The target is dTDP-4-dehydrorhamnose reductase from Actinomycetes, an enzyme of rhamnose biosynthesis, and the sequence used here may be just one domain of it. The site is the face of one helix together with the neighbouring loops and strands.

The target sequence is: MRAREPPASPQPTSRTAWLYGEHGQNFVATMLGLAARRSTVEVVNDQYGQPTWTHDLARLLVMLGRADKAPPGVHHATATGHTTWYGLARAAYELSGLDPDRVRPTTSAAVPRAASRPAFSVLGHARWAAAGLPVLPDWRTSLAEALQRPSFTALVHQ

The starting design, a 78-residue minibinder, is: QEEAAAEKMERRIRFLIKEFREYRKKLREKGDDDGNREALEKLEREFIDLLADVLDFFFNKMNGDSDFDLEFFLYFFQ

In silico complex, binder last:
């Protein structure tokens, strides 16, 4: 019998982190890799989220490991700000020196197998302030730093 | 299958953070001279890189878009 815990401790939260990083498959790496094979790419522009670099997340987890105490409850470890998948892809192309107009908008209704995801998945950061920790940078600032890392540079210049 | 893999990865991340805290504690107990401060800074940079790699591999199995539940990390830190 598959038993689920009750919607958890009194305030279950939906947590969406559009994670990307230097290793393995992720949306940012996929978009940069497609630049070598496609003149244009179509990307959904009606789903919102917070792209989050795994290196920034690792920094935050290390800071939490140093804290004398951590506040109780669920904390959302995501970048600040928000965008769409389309906005993220355009920023990735622009920041990599590619033409962002190669990224063309579409809707989730036009994409087969669109998972049932919320149209708007943006999480607050109030609990970070309570722990005395800085919030993560804005998503575009983090992306700009991430794209200077060798693994991403290699994808662009292959 | 994804639940079992996610639980295993969470345990691994929790273990790494515990090891980091113990090693950091031992370095701080050696005193607060310039050599110990440099060793602490190097430890933190190397651990951040290691943890970022682990997170990359973990979340690749979730197709690059996964919920991240920080609560289990905070439970570990208590």
């Amino acid at each position: 019998m598959r038993a689920r815990e009750p919607p958890a401790s009194p305030q279950p939260t939906s947590r969406t982190a559009w994670l990307y990083g230097e290793h393995g498959q992720n949306f940012v790496a996929t978009m940069l890799g497609l630049a070598a094979r496609r003149s244009t790419v179509e990307v959904v522009n009606d789903q919102y989220g917070q792209p989050t670099w795994t290196h920034d997340l690792a920094r935050l987890l290390v800071m939490l490991g140093r804290a004398d105490k951590a506040p109780p409850g669920v904390h959302h470890a995501t970048a600040t700000g928000h965008t769409t998948w389309y906005g993220l892809a355009r920023a990735a192309y622009e920041l990599s020196g590619l033409d962002p107009d190669r990224v063309r908008p579409t809707t989730s209704a036009a994409v087969p197998r669109a998972a049932s995801r919320p149209a708007f998945s943006v999480l607050g950061h109030a609990r970070w302030a309570a722990a005395g920790l800085p919030v993560l940078p804005d998503w575009r600032t983090s992306l700009a730093e991430a794209l200077q890392r060798p693994s991403f540079t290699a994808l662009v210049h292959q | 299958q994804e639940e079992a893999a996610a639980e295993k990865m969470e345990r691994r991340i929790r273990f790494l953070i515990k090891e980091f805290r113990e090693y950091r504690k031992k370095l701080r107990e050696k005193g607060d001279d310039d050599g110990n401060r440099e060793a602490l800074e190097k430890l933190e940079r190397e651990f951040i890189d290691l943890l970022a790699d682990v997170l990359d591999f973990f979340f690749n199995k979730m197709n690059g878009d996964s919920d991240f539940d920080l609560e289990f990390f905070l439970y570990f830190f208590q």

The binder has three helices, with loops and a short strand between the second and third. Helix 2 lies along the target helix spanning T54 to R66 and reaches the target loop from L19 to N26. All structures and binding effects described here come from computational prediction, not from laboratory measurement. Each variant carries several substitutions in the binder and is compared with the running best, initially the starting design.

What happens with L70Q and L74A? Predicted affinity is essentially unchanged. L74, in helix 3, rests against target L64 and H75, whereas alanine only grazes target P12 and T13 in a shifted pose. Loop position 70 makes glancing contact with either side chain. Neither leucine seems essential, and the starting design stays.

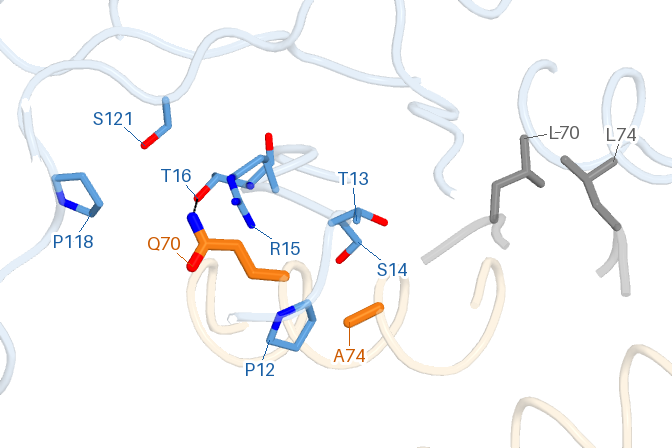
L70Q and L74A near target P12 to T16, with old side chains in gray, new ones in orange and target residues in blue. Each close-up shows one of several predicted models, with close polar atoms joined by dashes; the text follows the consensus of the predictions, so the two can differ.

How do E44Q, D56Y, F68Y and D69E fare? Computed binding goes down sharply, and the binder can no longer be placed reliably. E44 had formed a salt bridge with target R66, while D56, in helix 2, had hydrogen-bonded to target T54 and the backbone of target E22 and H23. Tyrosine may be too bulky for that niche, though any of the substitutions could contribute.

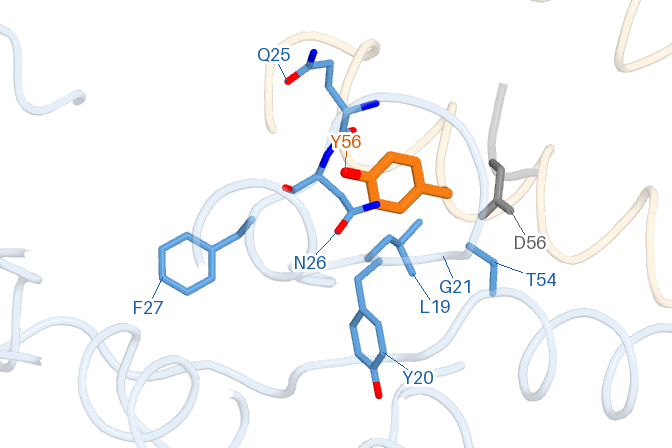
D56Y beside target Y20, G21 and T54.

What about I48A, D56E and Q78E? The set is predicted to be harmless but brings no gain. Glutamate at 56 reproduces the aspartate's hydrogen bonds. Alanine at 48 gives up isoleucine's close fit against target H55, R59 and V62, and the binder's terminal residue loses a faint contact. A new salt bridge from binder D67 to target R117 may partly compensate.

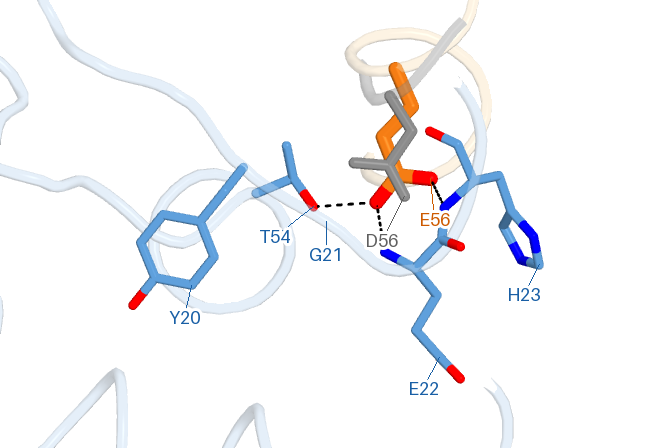
D56E with target G21, E22, H23 and T54.

What comes of R21E, L55W, F59L and F73M? The modelled interaction gets much weaker, with no dependable pose. R21, in helix 1, had hydrogen-bonded to the backbone of target G65, and glutamate cannot donate such a bond. Tryptophan may also crowd the spot where L55 meets target T54, L57 and A58. The phenylalanines had rested on target L19 and L61, so several contacts are disturbed at once.

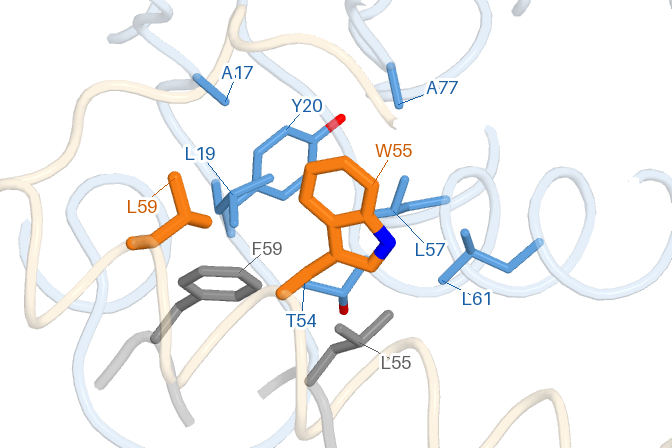
L55W and F59L near target L19, T54 and L57.

Do D56N, D67E and F73L change anything? Computed binding holds steady. Asparagine keeps the hydrogen bond to target T54 and bonds to the backbone of target G21 instead of E22 and H23, suggesting that a negative charge is optional here. Leucine at 73 still covers target L61, while position 67 lets go of target R15.

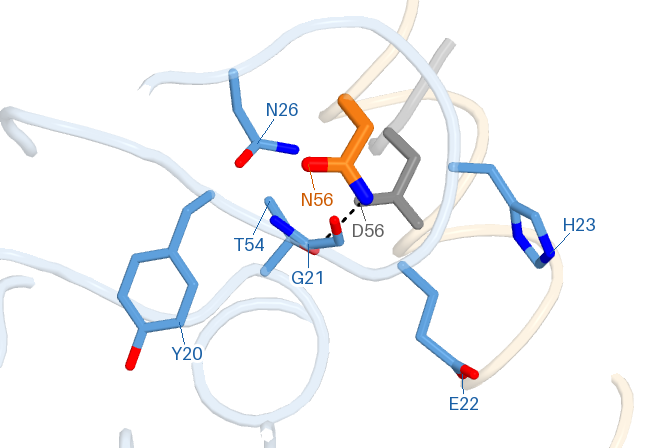
D56N among target G21, E22, H23 and T54.

Where do N60Y, D67E, L70Q and F77I lead? Predicted affinity stays about level. Tyrosine at 60 lies against target G24 and Q25 but lacks asparagine's hydrogen bonds to the backbone. Position 77 moves from target L64 and G65 to Q11, and binder D69 gains a salt bridge with target R117. This end of the binder appears able to trade one arrangement for another.

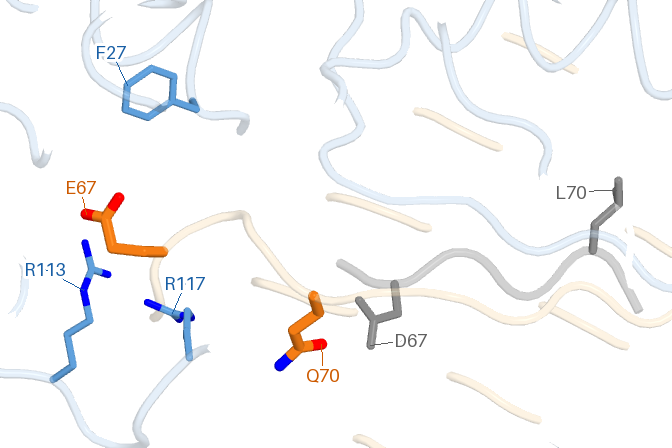
L70Q and D67E with target F27, R113 and R117.

What is the effect of R21M with L55E? The pair is predicted to impair binding severely, leaving the binder's position uncertain. Methionine cannot replace arginine's hydrogen bond to target G65, and glutamate puts a charge against the largely nonpolar patch at target L57 and A58. Either could account for the loss.

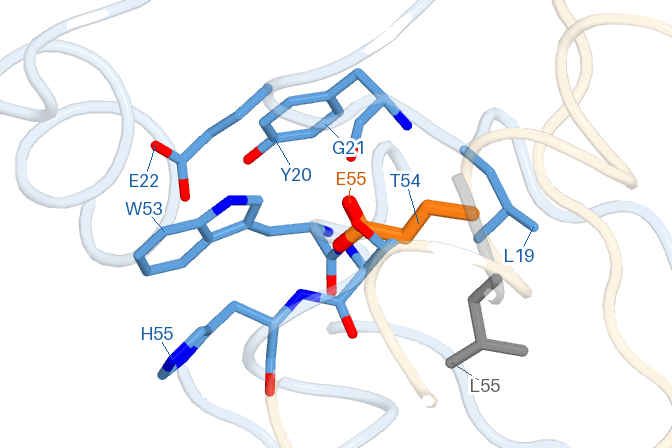
L55E near target W53, T54 and H55.

How does the binder respond to E44L, F47R, D56W and D65G? Predicted affinity falls steeply, and no trustworthy pose emerges. The substitutions remove the acids that paired with target R66 and R117, and put a charge where F47 covered target V62. They also bring a large ring into the polar niche at 56. The individual costs cannot be separated.

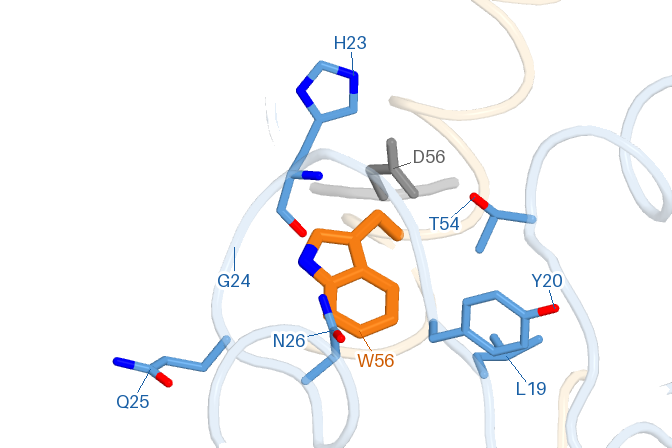
D56W beside target H23, G24, Q25 and T54.

What do I17M and L55M do? Computed binding goes up, and this variant becomes the running best. I17, in helix 1, had no stable contact, but the longer methionine reaches target L61. M55 keeps the leucine's partners, target T54, L57 and A58. As the pose adjusts, binder R21 also bonds to the backbone of target A67, while F47 loosens from target V62. Flexible nonpolar side chains plausibly suit this helix face, though neither substitution is tested alone.

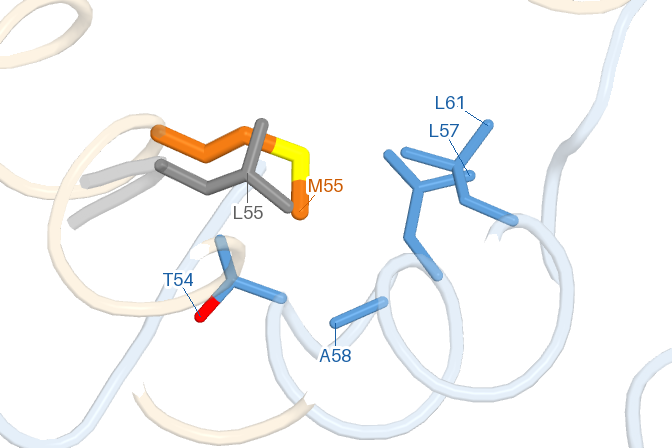
L55M against target T54, L57, A58 and L61.

With both methionines in place, what follows from F47W, F57Y and D69H? The modelled interaction becomes far weaker, and the pose is unresolved. F47 only brushed target V62, and the other two residues had no lasting contact, so the contacts do not explain this result. A disturbance of the binder's own fold is one possibility.

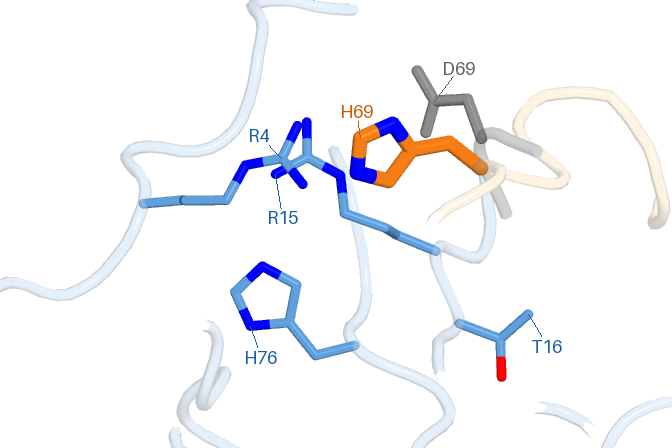
D69H near target R15, T16 and H76.

What about D56R, F73H and F77M? They are predicted to be very harmful, and no reliable complex forms in the model. Arginine is long and cannot accept hydrogen bonds as aspartate does, so it probably fits poorly by target H23 and T54. The helix 3 phenylalanines, which in this design rest on target A77, A70 and P71, are lost too.

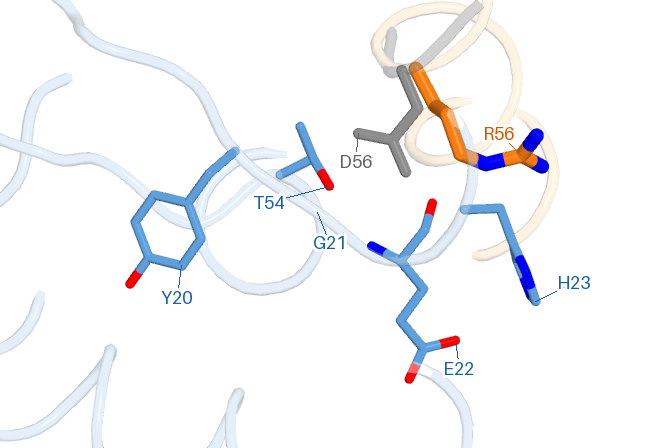
D56R with target G21, E22, H23 and T54.

How do D53R, F59Y and D65Y turn out? Predicted affinity rises, and all are carried forward. In helix 2, R53 lies against target H23 where aspartate made a hydrogen bond, and Y59 stays on target L19. Position 65 has no steady partner before or after. The gain may come from the shifted pose, which brings binder F20 onto target R66 and binder D69 onto target R15.

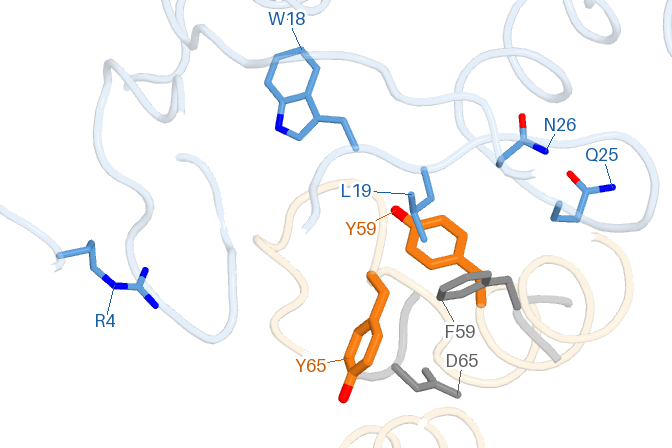
F59Y and D65Y near target W18, L19, Q25 and N26.

What happens on adding A52T, Y59I, N60T and D67E? The modelled interaction gets stronger, making this the running best. Threonine at 52 settles against target T54 and H55, which alanine only skimmed. I59 touches target N26 as well as L19, and T60 retains the hydrogen bond to the backbone of target Q25. Position 67 remains peripheral. Compact, branched side chains may fit this stretch of helix 2 more closely, although the credit belongs to the whole set.

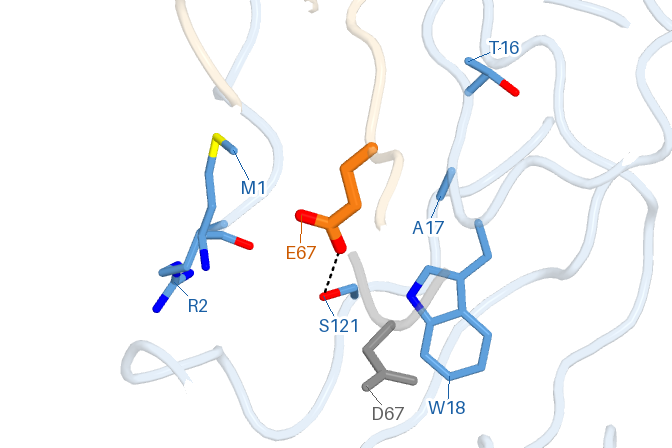
D67E near target T16, A17 and W18.

Do F20Y, D56E and G64E make a difference? Computed binding goes down. Tyrosine at 20 keeps target V62 and G65 but loses R66, and loop position 64 drops its light contact with target Q25 to F27. E56 preserves the aspartate's hydrogen bonds and was tolerated in an earlier variant, so the other substitutions are the likelier causes.

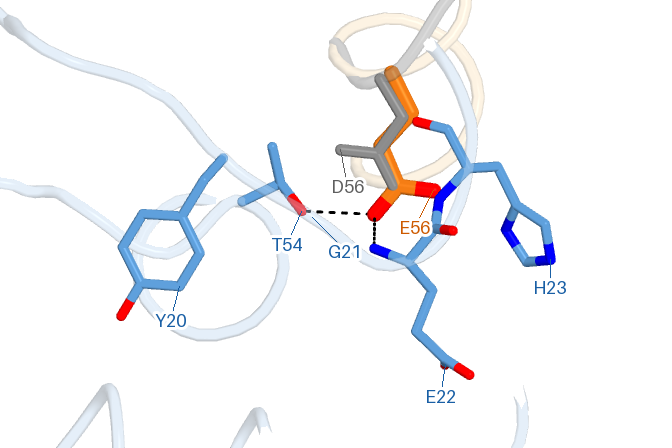
D56E beside target Y20 to H23 and T54.

What results from G64K, E67F, D69E and F76L? This combination is predicted to impair binding. F67 finds target F27, but position 69 slips from target R15, K64 has no stable partner, and L76 makes only slight contact. In the altered pose, binder R21 loses its hydrogen bonds to target G65 and A67, which may outweigh the new aromatic contact.

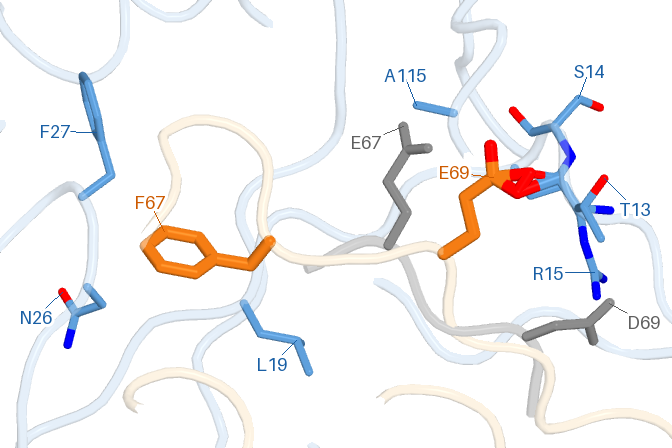
E67F and D69E near target R15, L19 and F27.

How do F20S, I59L, F68M and F73L fare? Predicted affinity falls a long way. The new residues at 59 and 68 still touch target L19, and L73 loosens from target L61. Serine, however, loses all of F20's contact with target V62, G65 and R66, and the nearby M17 and R21 also lose contacts. A poorly seated helix 1 is a plausible explanation.

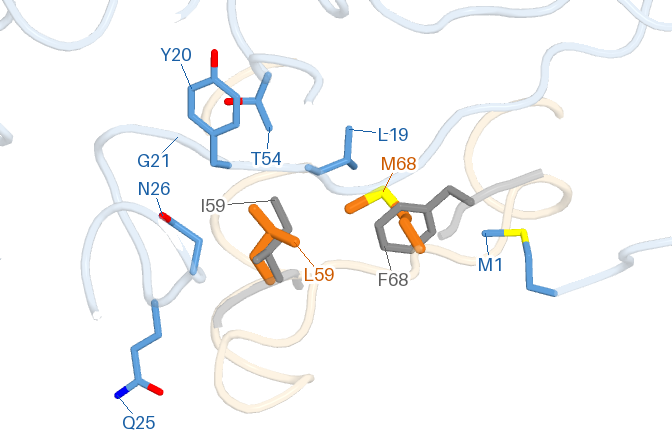
I59L and F68M near target L19, Y20 and N26.

What comes of I13G, E67L and F68Y? Computed binding drops sharply. L67 gains a backbone hydrogen bond with target A17, while position 68 moves from target L19 to R117. I13 only grazed target L61, but glycine there may destabilize helix 1. In keeping with that idea, binder M17 leaves target L61 and binder R21 leaves target G65.

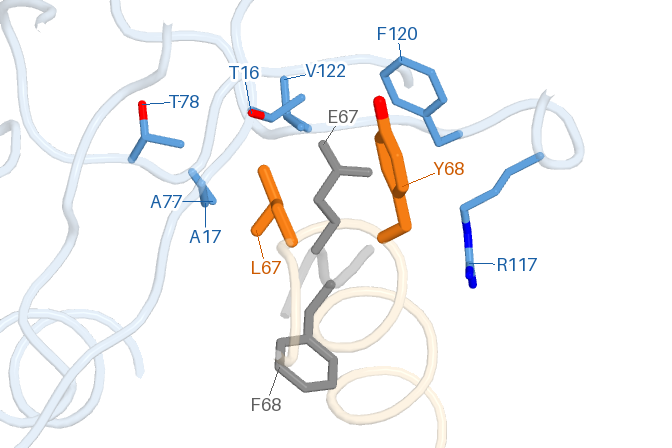
E67L and F68Y with target T16, A17 and R117.

What is the effect of S66G and L70V? These loop substitutions are predicted to be harmless, and the running best is kept. Glycine maintains a hydrogen bond to target L19 through its backbone. Valine leaves target A77 to lie along the target strand from R15 to A17, forming a backbone hydrogen bond there. The extra contacts bring no clear benefit.

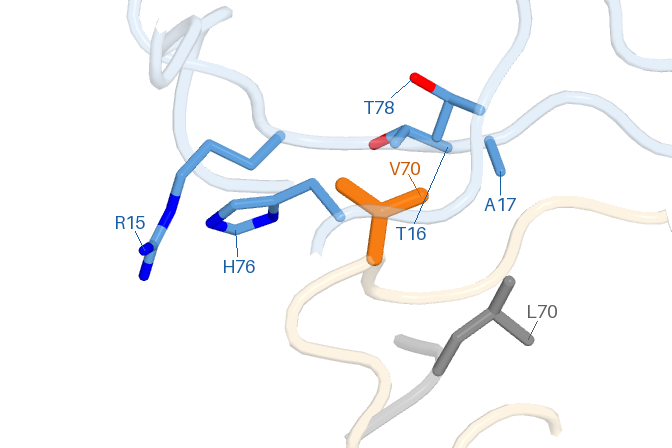
L70V alongside target R15, T16 and A17.

Where do E2Q and R21E lead? The modelled interaction gets far weaker. Glutamine loses E2's salt bridge with target R117. Glutamate at 21 cannot donate arginine's hydrogen bonds to the backbone of target G65 and A67, and binder F20 also lifts off target G65. Both substitutions remove an interaction, but every variant that replaces R21 has fared badly, which points toward the arginine.

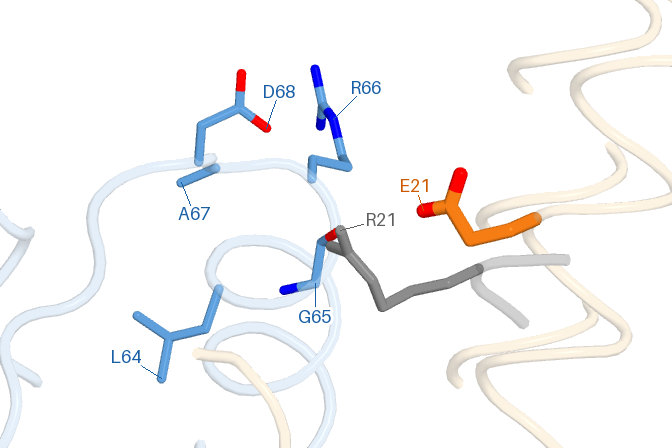
R21E near target G65, R66 and A67.

The best design overall carries I17M, A52T, D53R, L55M, F59I, N60T, D65Y and D67E. It is predicted to bind far better than the starting design, and its interface is modelled with confidence.

Its sequence is: QEEAAAEKMERRIRFLMKEFREYRKKLREKGDDDGNREALEKLEREFIDLLTRVMDFFITKMNGYSEFDLEFFLYFFQ

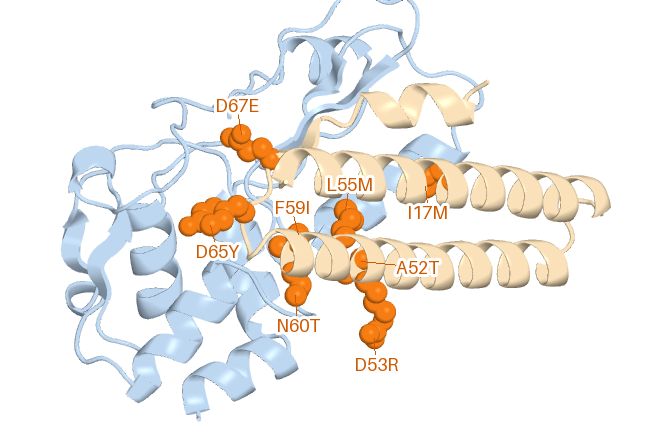
The whole final complex, with the target in pale blue, the binder in pale orange and side chains that differ from the start as orange spheres.

Because the substitutions came in groups, the lessons for single positions are inferences. The predictions favor nonpolar cover along the target helix: methionine at binder position 17 on target L61, phenylalanine at 20 on target V62, and methionine or leucine at 55 on target L57 and A58. At the end of that helix they favor arginine at 21, donating hydrogen bonds to the target backbone, with E44 nearby to pair with target R66.

At the target loop, the predictions favor a modestly sized hydrogen-bond acceptor at binder position 56, such as aspartate, with threonine at 52 and 60 and isoleucine at 59 around it. Positions 67 and 70 appear more forgiving. The things to avoid are replacing R21, shrinking F20, putting glycine into helix 1, placing tryptophan or a charge at 55, and placing an aromatic ring or arginine at 56. Variants that replace F47 or G64 also lose predicted affinity, so those residues are best left alone.